# Nanobody design against an Hsp90 ATPase activator homologue domain

The target is an Activator of Hsp90 ATPase homologue 1/2-like C-terminal domain-containing protein from Bacteroidota.

Target sequence: MEAVSFFPKLCTNTSAMTIEKTIEINTAPAKVWRVFTDPAVTKEMGGEYVSGWEPGSSFGWKGPDGNMYSNGVILELIPEQLLKHSLLEVQDPEILLSVITYQLIPHQDATLLAAKEELNYEVTEEQLRDAIEGWEIALRAVKDLAEKI

Starting nanobody, numbered sequentially along the chain: QVQLQESGGGLVQAGGSLRLSCAASGHTRFIDAMGWFRQAPGKEREFVGAIEWKDGSTSYADSVKDRFTISRDNAKNTVYLEMNNLKPEDTAVYYCAALIPLRSGKLPIFVLYYWGQGTQVTVSS

Backbone model:
């Protein structure tokens, strides 16, 4: 029921759309993981994730201005392998906007970082293209930082 | 990738003025805001001010309000910081920042900050 009940919520009144992007990062999964979890690393991107780092805890990005820019809950966490979290509407956290999954897959001496976003609302084709480009930029930023540390 | 280039720093006497510039290049289409931070020796980087790219609204730290003005040139992807009535405590390395929210729709999933290399401002008494 855990995985199955998860998917029915994504398929209610809106078209379910999925964005999937993968990038190869030339370092080990442990270093890639630190780009998500270690505030000493994340400050190079201008902020930090604030979370209790366990399923059910809150999960959000805090910028250098001190503001929270996102709101969500960790759904699944396997250190150095998997981070799955919801993205919730800030003013109404009962509204699920999307579910985001990051997978870290060892690949020789590198890591494949696979990001998936399952949208719980409709977007135009232009909005979808913009979101895909945004993911490419984000994954490139994670790659560049992971390879520097 | 976004790259930021600051210019206009230097040495100025207290009460003087300086104008900093920051030009953005690369994947600039997603820039939502640009702004300025500063870092004095031994201190953490602190917010100075920012401008929203679409509507031009500005915000400032209390310590520089009424002395500093942020403006923009969208055609050149450039933000300016006009600093007036400078004080010795304004001495710092000034960093340009560009804010790129990752969106899949209405709200950002992820917010990226890109940083310039910094330009030194020194205010002598």
């Amino acid at each position: 029921m855990e995985a199955v009940s998860f998917f029915p919520k994504l398929c209610t009144n809106t078209s379910a759309m999925t964005i999937e992007k993968t990038i190869e990062i030339n370092t080990a999964p442990a270093k890639v993981w630190r780009v998500f979890t270690d505030p000493a690393v994340t400050k190079e991107m201008g902020g930090e994730y604030v979370s209790g780092w366990e399923p059910g805890s809150s999960f959000g990005w805090k910028g250098p201005d001190g503001n929270m820019y996102s709101n969500g809950v960790i759904l699944e966490l396997i250190p150095e392998q998997l981070l799955k979290h919801s993205l919730l509407e800030v003013q109404d956290p009962e509204i699920l906007l999307s579910v985001i999954t990051y997978q870290l897959i060892p690949h020789q001496d590198a890591t494949l970082l696979a990001a998936k976003e399952e949208l719980n609302y409709e977007v135009t084709e232009e909005q979808l293209r913009d979101a895909i480009e945004g993911w490419e930029i984000a994954l490139r930023a994670v790659k560049d930082l992971a390879e520097k540390i | 990738q976004v790259q930021l280039q600051e210019s206009g720093g230097g040495l100025v006497q207290a009460g003087g003025s300086l104008r900093l510039s920051c030009a953005a290049s690369g994947h600039t289409r997603f820039i939502d805001a640009m702004g300025w931070f500063r870092q004095a020796p031994g201190k953490e980087r602190e917010f100075v001010g920012a401008i929203e790219w679409k509507d031009g609204s500005t915000s400032y730290a209390d310590s520089v309000k009424d002395r500093f003005t942020i403006s923009r040139d969208n055609a050149k992807n450039t933000v300016y910081l006009e600093m007036n009535n400078l004080k010795p405590e304004d001495t710092a390395v000034y960093y340009c920042a560009a804010l790129i929210p990752l969106r899949s729709g209405k709200l950002p999933i992820f917010v990226l900050y890109y940083w310039g290399q910094g330009t030194q401002v020194t205010v002598s008494s």

All structures and outcomes here are computed, and none has been checked by experiment.

## The binder's CDR3 and CDR1 loops

Q: The starting design has no reliable pose, so its contacts are unknown. What happens with two CDR3 swaps, L107S and Y113E?

A: Computed binding goes up sharply, and both swaps carry forward. Ser107 rests on target Leu87 and hydrogen-bonds to the backbone of target Leu88 and Val90, while Glu113 lies against target Gly46. Serine's hydroxyl may anchor the loop as leucine cannot, though this round cannot divide the credit.

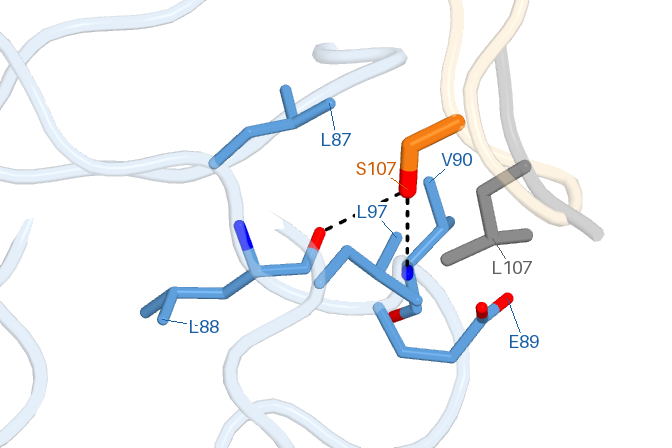
L107S beside target Leu87, Leu88 and Val90, with the old side chain gray, the new one orange and target residues blue. In every panel, a dashed line is a polar contact in that particular model; the text follows the consensus of the predictions, so the two can differ.

Q: Binder Arg29, in CDR1, forms salt bridges with target Asp130 and Glu133, and binder Leu112 touches target Ala141. How do R29S and L112T fare?

A: They come out far behind in the prediction, with no dependable pose. Serine gives up the charge pairing and threonine offers less nonpolar surface, so either could be responsible.

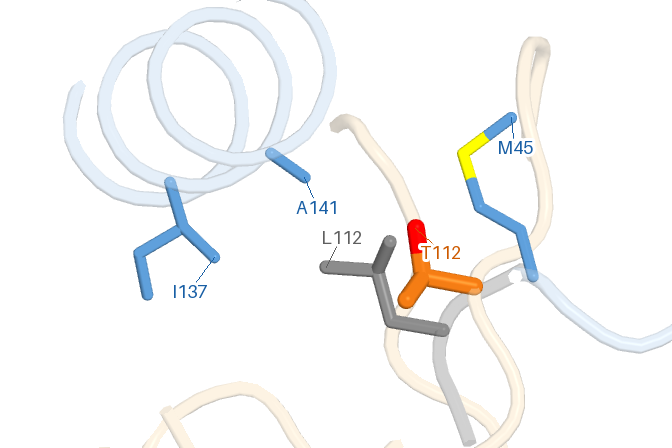
L112T near target Met45, Ile137 and Ala141.

Q: Binder Ser107 bonds to the target's backbone. Binder Ile109 sits among target Leu87, Ile100 and Trp135, its backbone bonded to target Tyr49, and binder Val111 touches target Trp61. What about S107N, I109L and V111N?

A: The modelled interface deteriorates severely, and the pose becomes uncertain. Asparagine may be too long for serine's bonds, or leucine the wrong shape for isoleucine's site, but no swap is isolated.

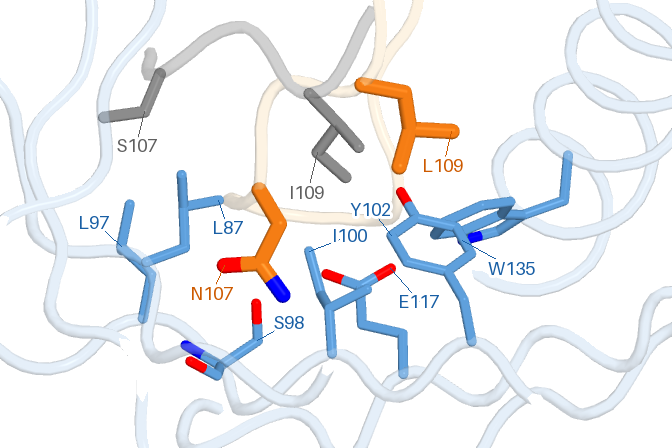
S107N and I109L, laid onto the earlier pose, near target Leu87, Ile100 and Trp135.

## The target's Glu89 loop and Trp61–Tyr69 surface

Q: Binder Pro101 has no consistent target contact, Lys106 grazes target Glu89 and Val90, and Glu113 touches target Gly46. What follows from P101L, K106H and E113Y?

A: This set comes out ahead in the prediction and becomes the best design so far. His106 lies against target Glu89 and hydrogen-bonds to it through both backbone and side chain. The restored Tyr113 covers target Met45 as well as Gly46, while Leu101 finds no lasting partner. The added contacts plausibly explain the gain. Since position 113 is tyrosine again, Ser107 looks like the useful swap of the first round.

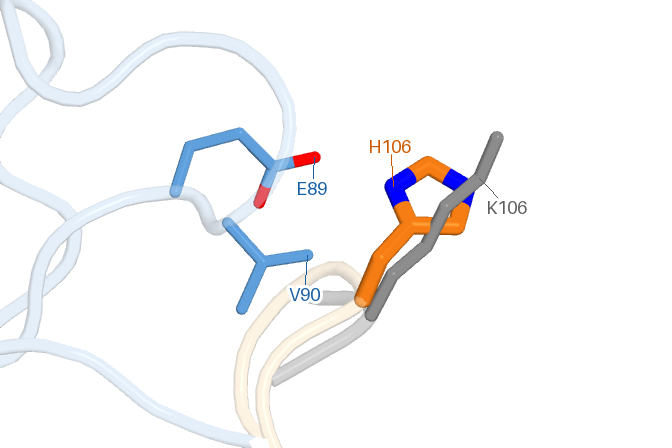
K106H beside target Glu89 and Val90.

Q: Binder Val111 leans on target Trp61. What does a charged residue do there, in V111E?

A: Computed binding stays about level, and valine is kept. Glu111 touches and hydrogen-bonds to both target Trp61 and Tyr69. The cost of drawing a charge out of water may cancel the value of those bonds.

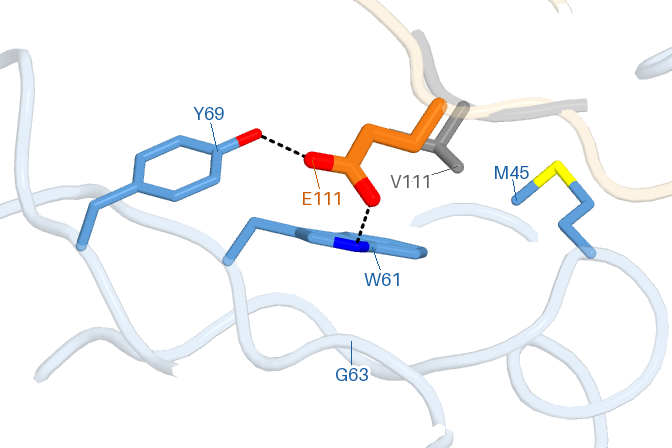
V111E beside target Trp61 and Tyr69.

Q: Binder Phe30 covers target Asp130, Glu133 and Ile137, Ser104 hydrogen-bonds to target Glu117 and Tyr121, and Pro108 rests on target Tyr69. How do F30T, S104N and P108F compare?

A: Together they are predicted to destabilize the complex greatly. Thr30 retains only Ile137, and binder Gln1 and His27 lose their contacts on the same target helix. Asn104 keeps both hydrogen bonds, and Phe108 still meets Tyr69. The thinner helix contact or the loss of proline's stiffness may be the cause.

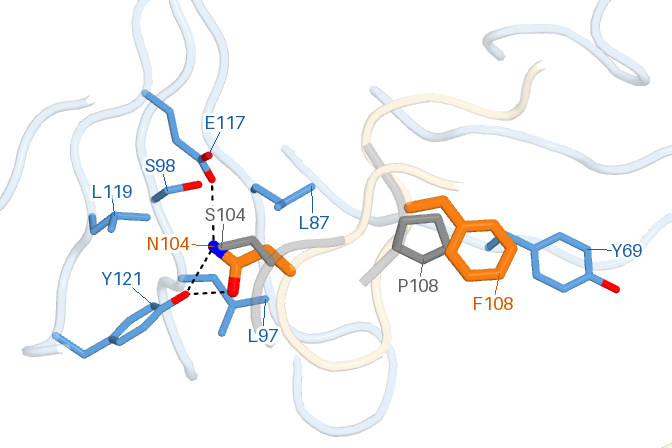
S104N and P108F near target Tyr69, Glu117 and Tyr121.

Q: Binder Ser107 touches target Leu87 and bonds to the backbone of target Leu88 and Val90. What if S107G alone removes its side chain?

A: Computed binding goes down steeply, and no trustworthy pose remains. Glycine has no hydroxyl and makes the loop more flexible. Designs with leucine or asparagine here also lack a clear pose, suggesting that the site needs a small hydrogen-bond donor.

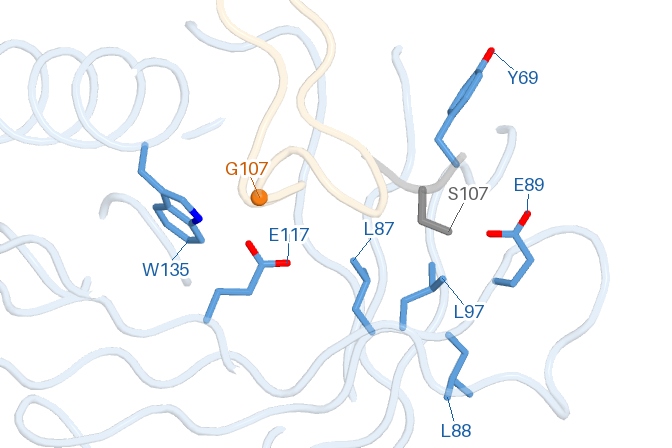
S107G, laid onto the earlier pose, near target Leu87, Leu88 and Glu89.

Q: Binder Arg29 pairs with target Asp130 and Glu133, and binder Pro108 contacts target Tyr69. Where do R29Y and P108R leave the design?

A: It falls far behind in the prediction, without a settled pose. Tyrosine cannot form the salt bridges, and arginine cannot restrain the backbone as proline does. Both replacements of Arg29 have gone badly, though each came with another swap.

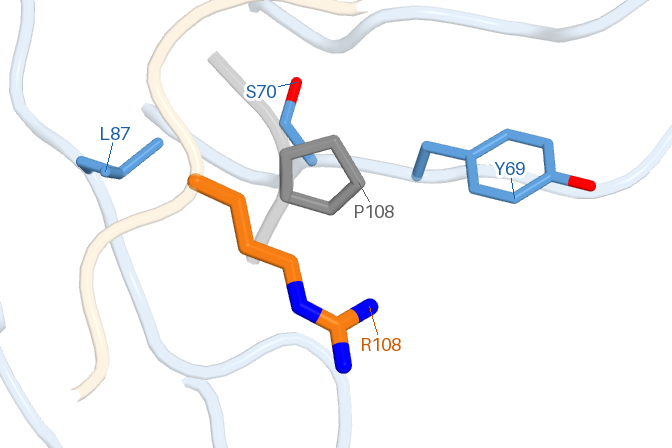
P108R near target Tyr69, Ser70 and Leu87.

## The target's Trp135 helix and nearby strands

Q: Binder Leu112 now lies across target Ile137, Ala138 and Ala141. What is the effect of L112M?

A: The modelled interface is about as good as before, so leucine stays. Met112 touches the same residues, which suggests that either sizeable nonpolar side chain suits this helix face. Binder Phe110 trades target Tyr102 and Trp135 for Met45 and Tyr49.

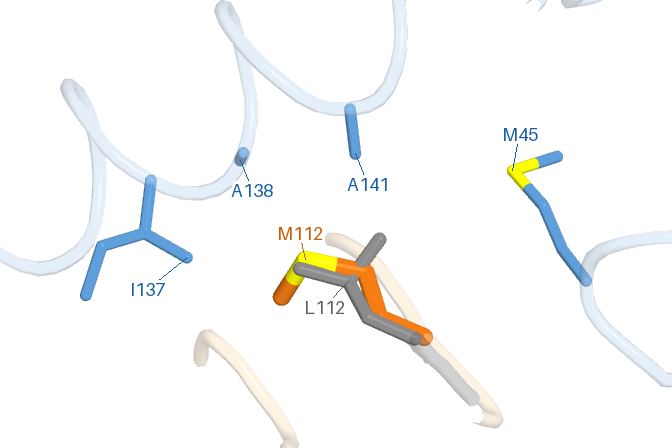
L112M against target Ile137, Ala138 and Ala141.

Q: Binder Ser104 bonds to target Glu117 and Tyr121, Val111 touches target Trp61, and Tyr114 brushes target Ile137 and Ala141. What comes of S104T, V111Q and Y114H?

A: Computed binding goes down. Thr104 adds packing on target Leu87, Leu97 and Tyr121 but keeps only the Glu117 bond. Gln111 hydrogen-bonds to Trp61, and His114 makes no regular contact. Binder Gln1 and Leu112 both let go of target Ile137, so several small losses may be adding up.

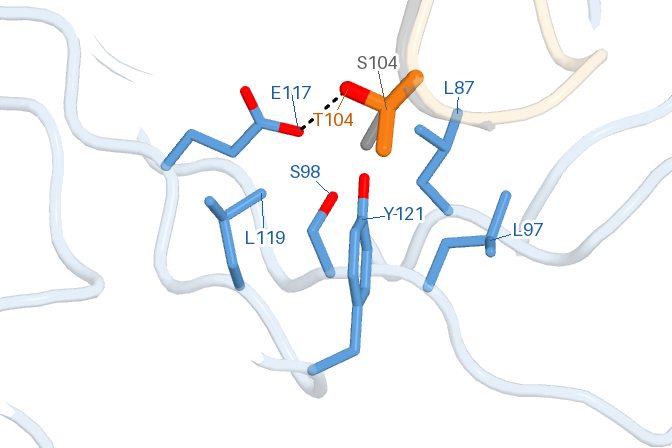
S104T near target Leu87, Leu97, Glu117 and Tyr121.

Q: Binder Leu102 sits on target Gly134 and Trp135, and Ser104 bonds to target Glu117 and Tyr121. How does the pair L102P and S104D do?

A: The modelled interface deteriorates badly. Pro102 reaches only Gly134, Asp104 merely skims target Gln127, and binder His106 loses target Glu89. Aspartate is probably repelled by Glu117, although proline may also distort the loop.

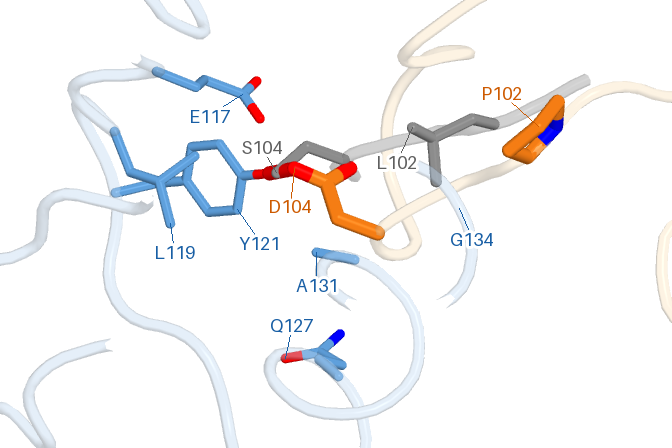
S104D and L102P near target Glu117, Gln127 and Gly134, with the old binder laid onto the new pose.

Q: Binder His27 touches target Ile137, Ser104 bonds to target Glu117 and Tyr121, and Val111 meets target Trp61. What results from H27L, S104W and V111K?

A: The prediction puts this variant far behind. The binder shifts: Leu27 still touches Ile137, but Lys111 moves to target Tyr69, Trp104 has no stable contact, and binder Leu102 leaves target Trp135. Tryptophan may be too broad for the space near Glu117, though the other swaps could contribute.

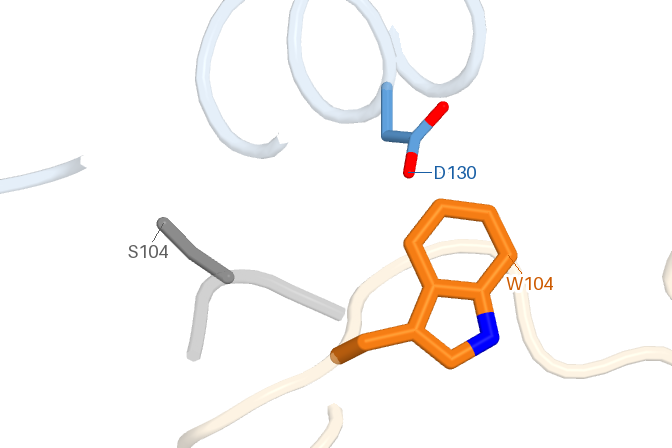
S104W with target Asp130, the old binder laid onto the new pose.

## The core of the binder's CDR3

Q: Binder Phe110 is surrounded by target Phe36, Tyr102, Trp135, Ala138 and Val142, while binder Val111 touches target Trp61. What do F110P and V111A bring?

A: They are predicted to destabilize the complex strongly. The pose moves, leaving Pro110 against target Trp61, Tyr69 and Ser70. Ala111 touches Tyr69 and bonds to Trp61 through its backbone. Removing the aromatic ring from its hydrophobic pocket is the likeliest cause, although it is not tested alone.

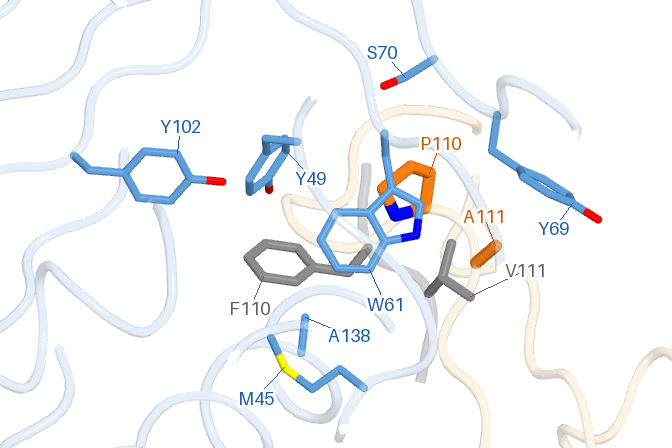
F110P and V111A near target Trp61, Tyr69 and Tyr102.

Q: Binder Pro108 rests on target Tyr69. What happens when P108L is the only swap?

A: The design comes out behind in the prediction. Leu108 still touches Tyr69, but the pose shifts and binder Leu102 slides from target Trp135 to Ile137 and Ala138. Proline probably helps shape the loop, which also fits the poor results of designs carrying phenylalanine or arginine here.

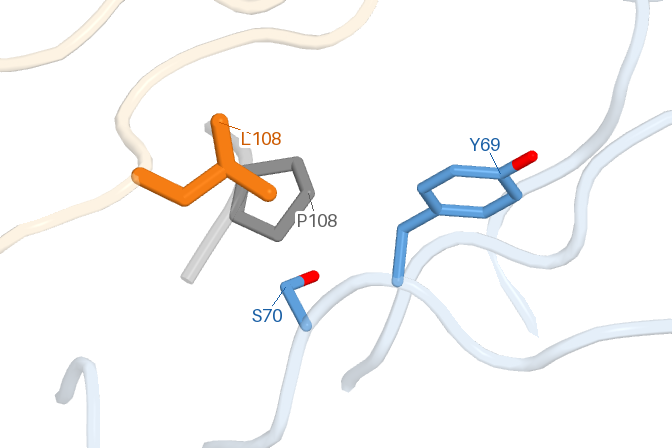
P108L beside target Tyr69 and Ser70.

Q: Binder Leu102 contacts target Gly134 and Trp135. What changes with its isomer, in L102I?

A: Computed binding hardly moves, and leucine is retained. Ile102 keeps Gly134 and exchanges Trp135 for target Ile137, apparently trading one nonpolar contact for another of similar value.

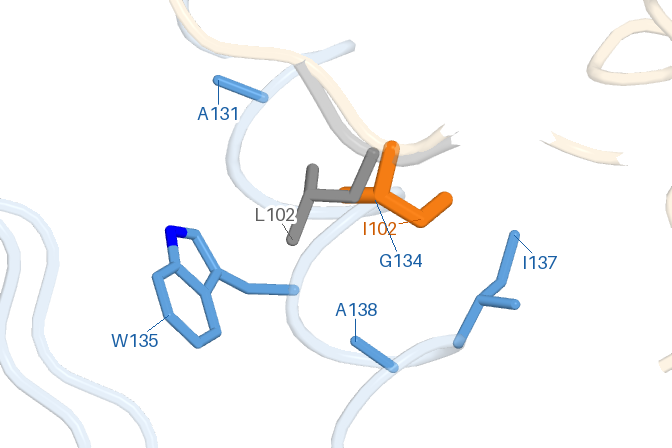
L102I near target Gly134, Trp135 and Ile137.

Q: Binder Ser104 hydrogen-bonds to target Glu117 and Tyr121. How does S104R fare on its own?

A: The modelled interface improves, and the swap is kept. Arg104 runs along target Leu87 and Leu97 and forms a salt bridge with Glu117. Binder His106 gains a hydrogen bond to target Gln91, and the backbone of binder Pro108 gains one to target Asn71. Asparagine and threonine also reached those leucines, so the positive charge is the likely advantage.

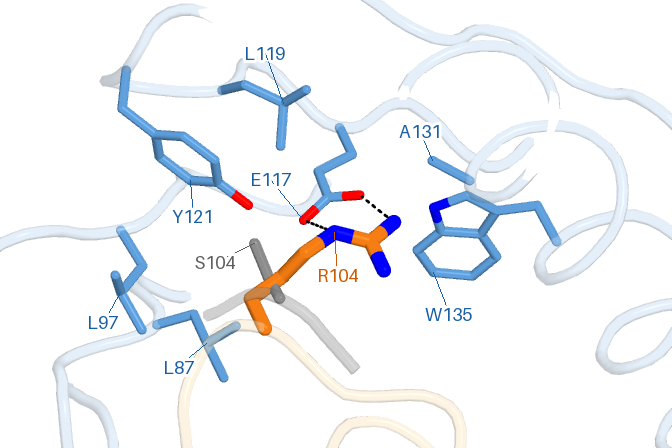
S104R beside target Leu87, Leu97 and Glu117.

## The whole interface

The best design overall carries P101L, S104R, K106H and L107S. It has a confidently modelled pose and comes out far ahead of the start in the prediction.

Final sequence: QVQLQESGGGLVQAGGSLRLSCAASGHTRFIDAMGWFRQAPGKEREFVGAIEWKDGSTSYADSVKDRFTISRDNAKNTVYLEMNNLKPEDTAVYYCAALILLRRGHSPIFVLYYWGQGTQVTVSS

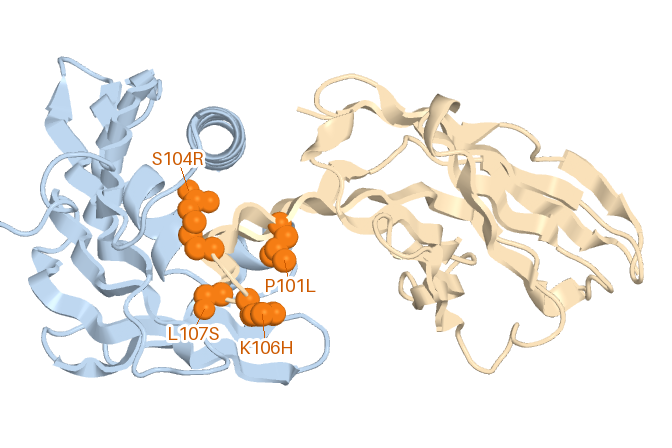
The final complex, with the target pale blue, the binder pale orange and side chains that differ from the start shown as orange spheres.

The predictions favor a CDR3 that combines a hydrophobic core with precisely placed polar groups. Binder Ile109 and Phe110 supply that core around target Trp135, and Pro108 appears to hold the loop in shape. Position 107 favors serine for bonding to the backbone of target Leu88 and Val90, and position 104 favors arginine opposite target Glu117. Binder His106 engages target Glu89 and Gln91, and Tyr113 covers target Met45 and Gly46, though neither was tested alone.

Along the target's helix, the predictions favor keeping binder Arg29 at the acidic Asp130 and Glu133, with Phe30 beside it. Binder position 102 accepts leucine or isoleucine, 112 accepts leucine or methionine, and 111 tolerates glutamate as well as valine.

The clearest swaps to avoid are glycine at binder position 107 and leucine at 108. Evidence from combined swaps also argues against aspartate or tryptophan at 104, proline at 102 or 110, and giving up the charge at 29. Extra hydrogen bonds alone do not guarantee better computed binding.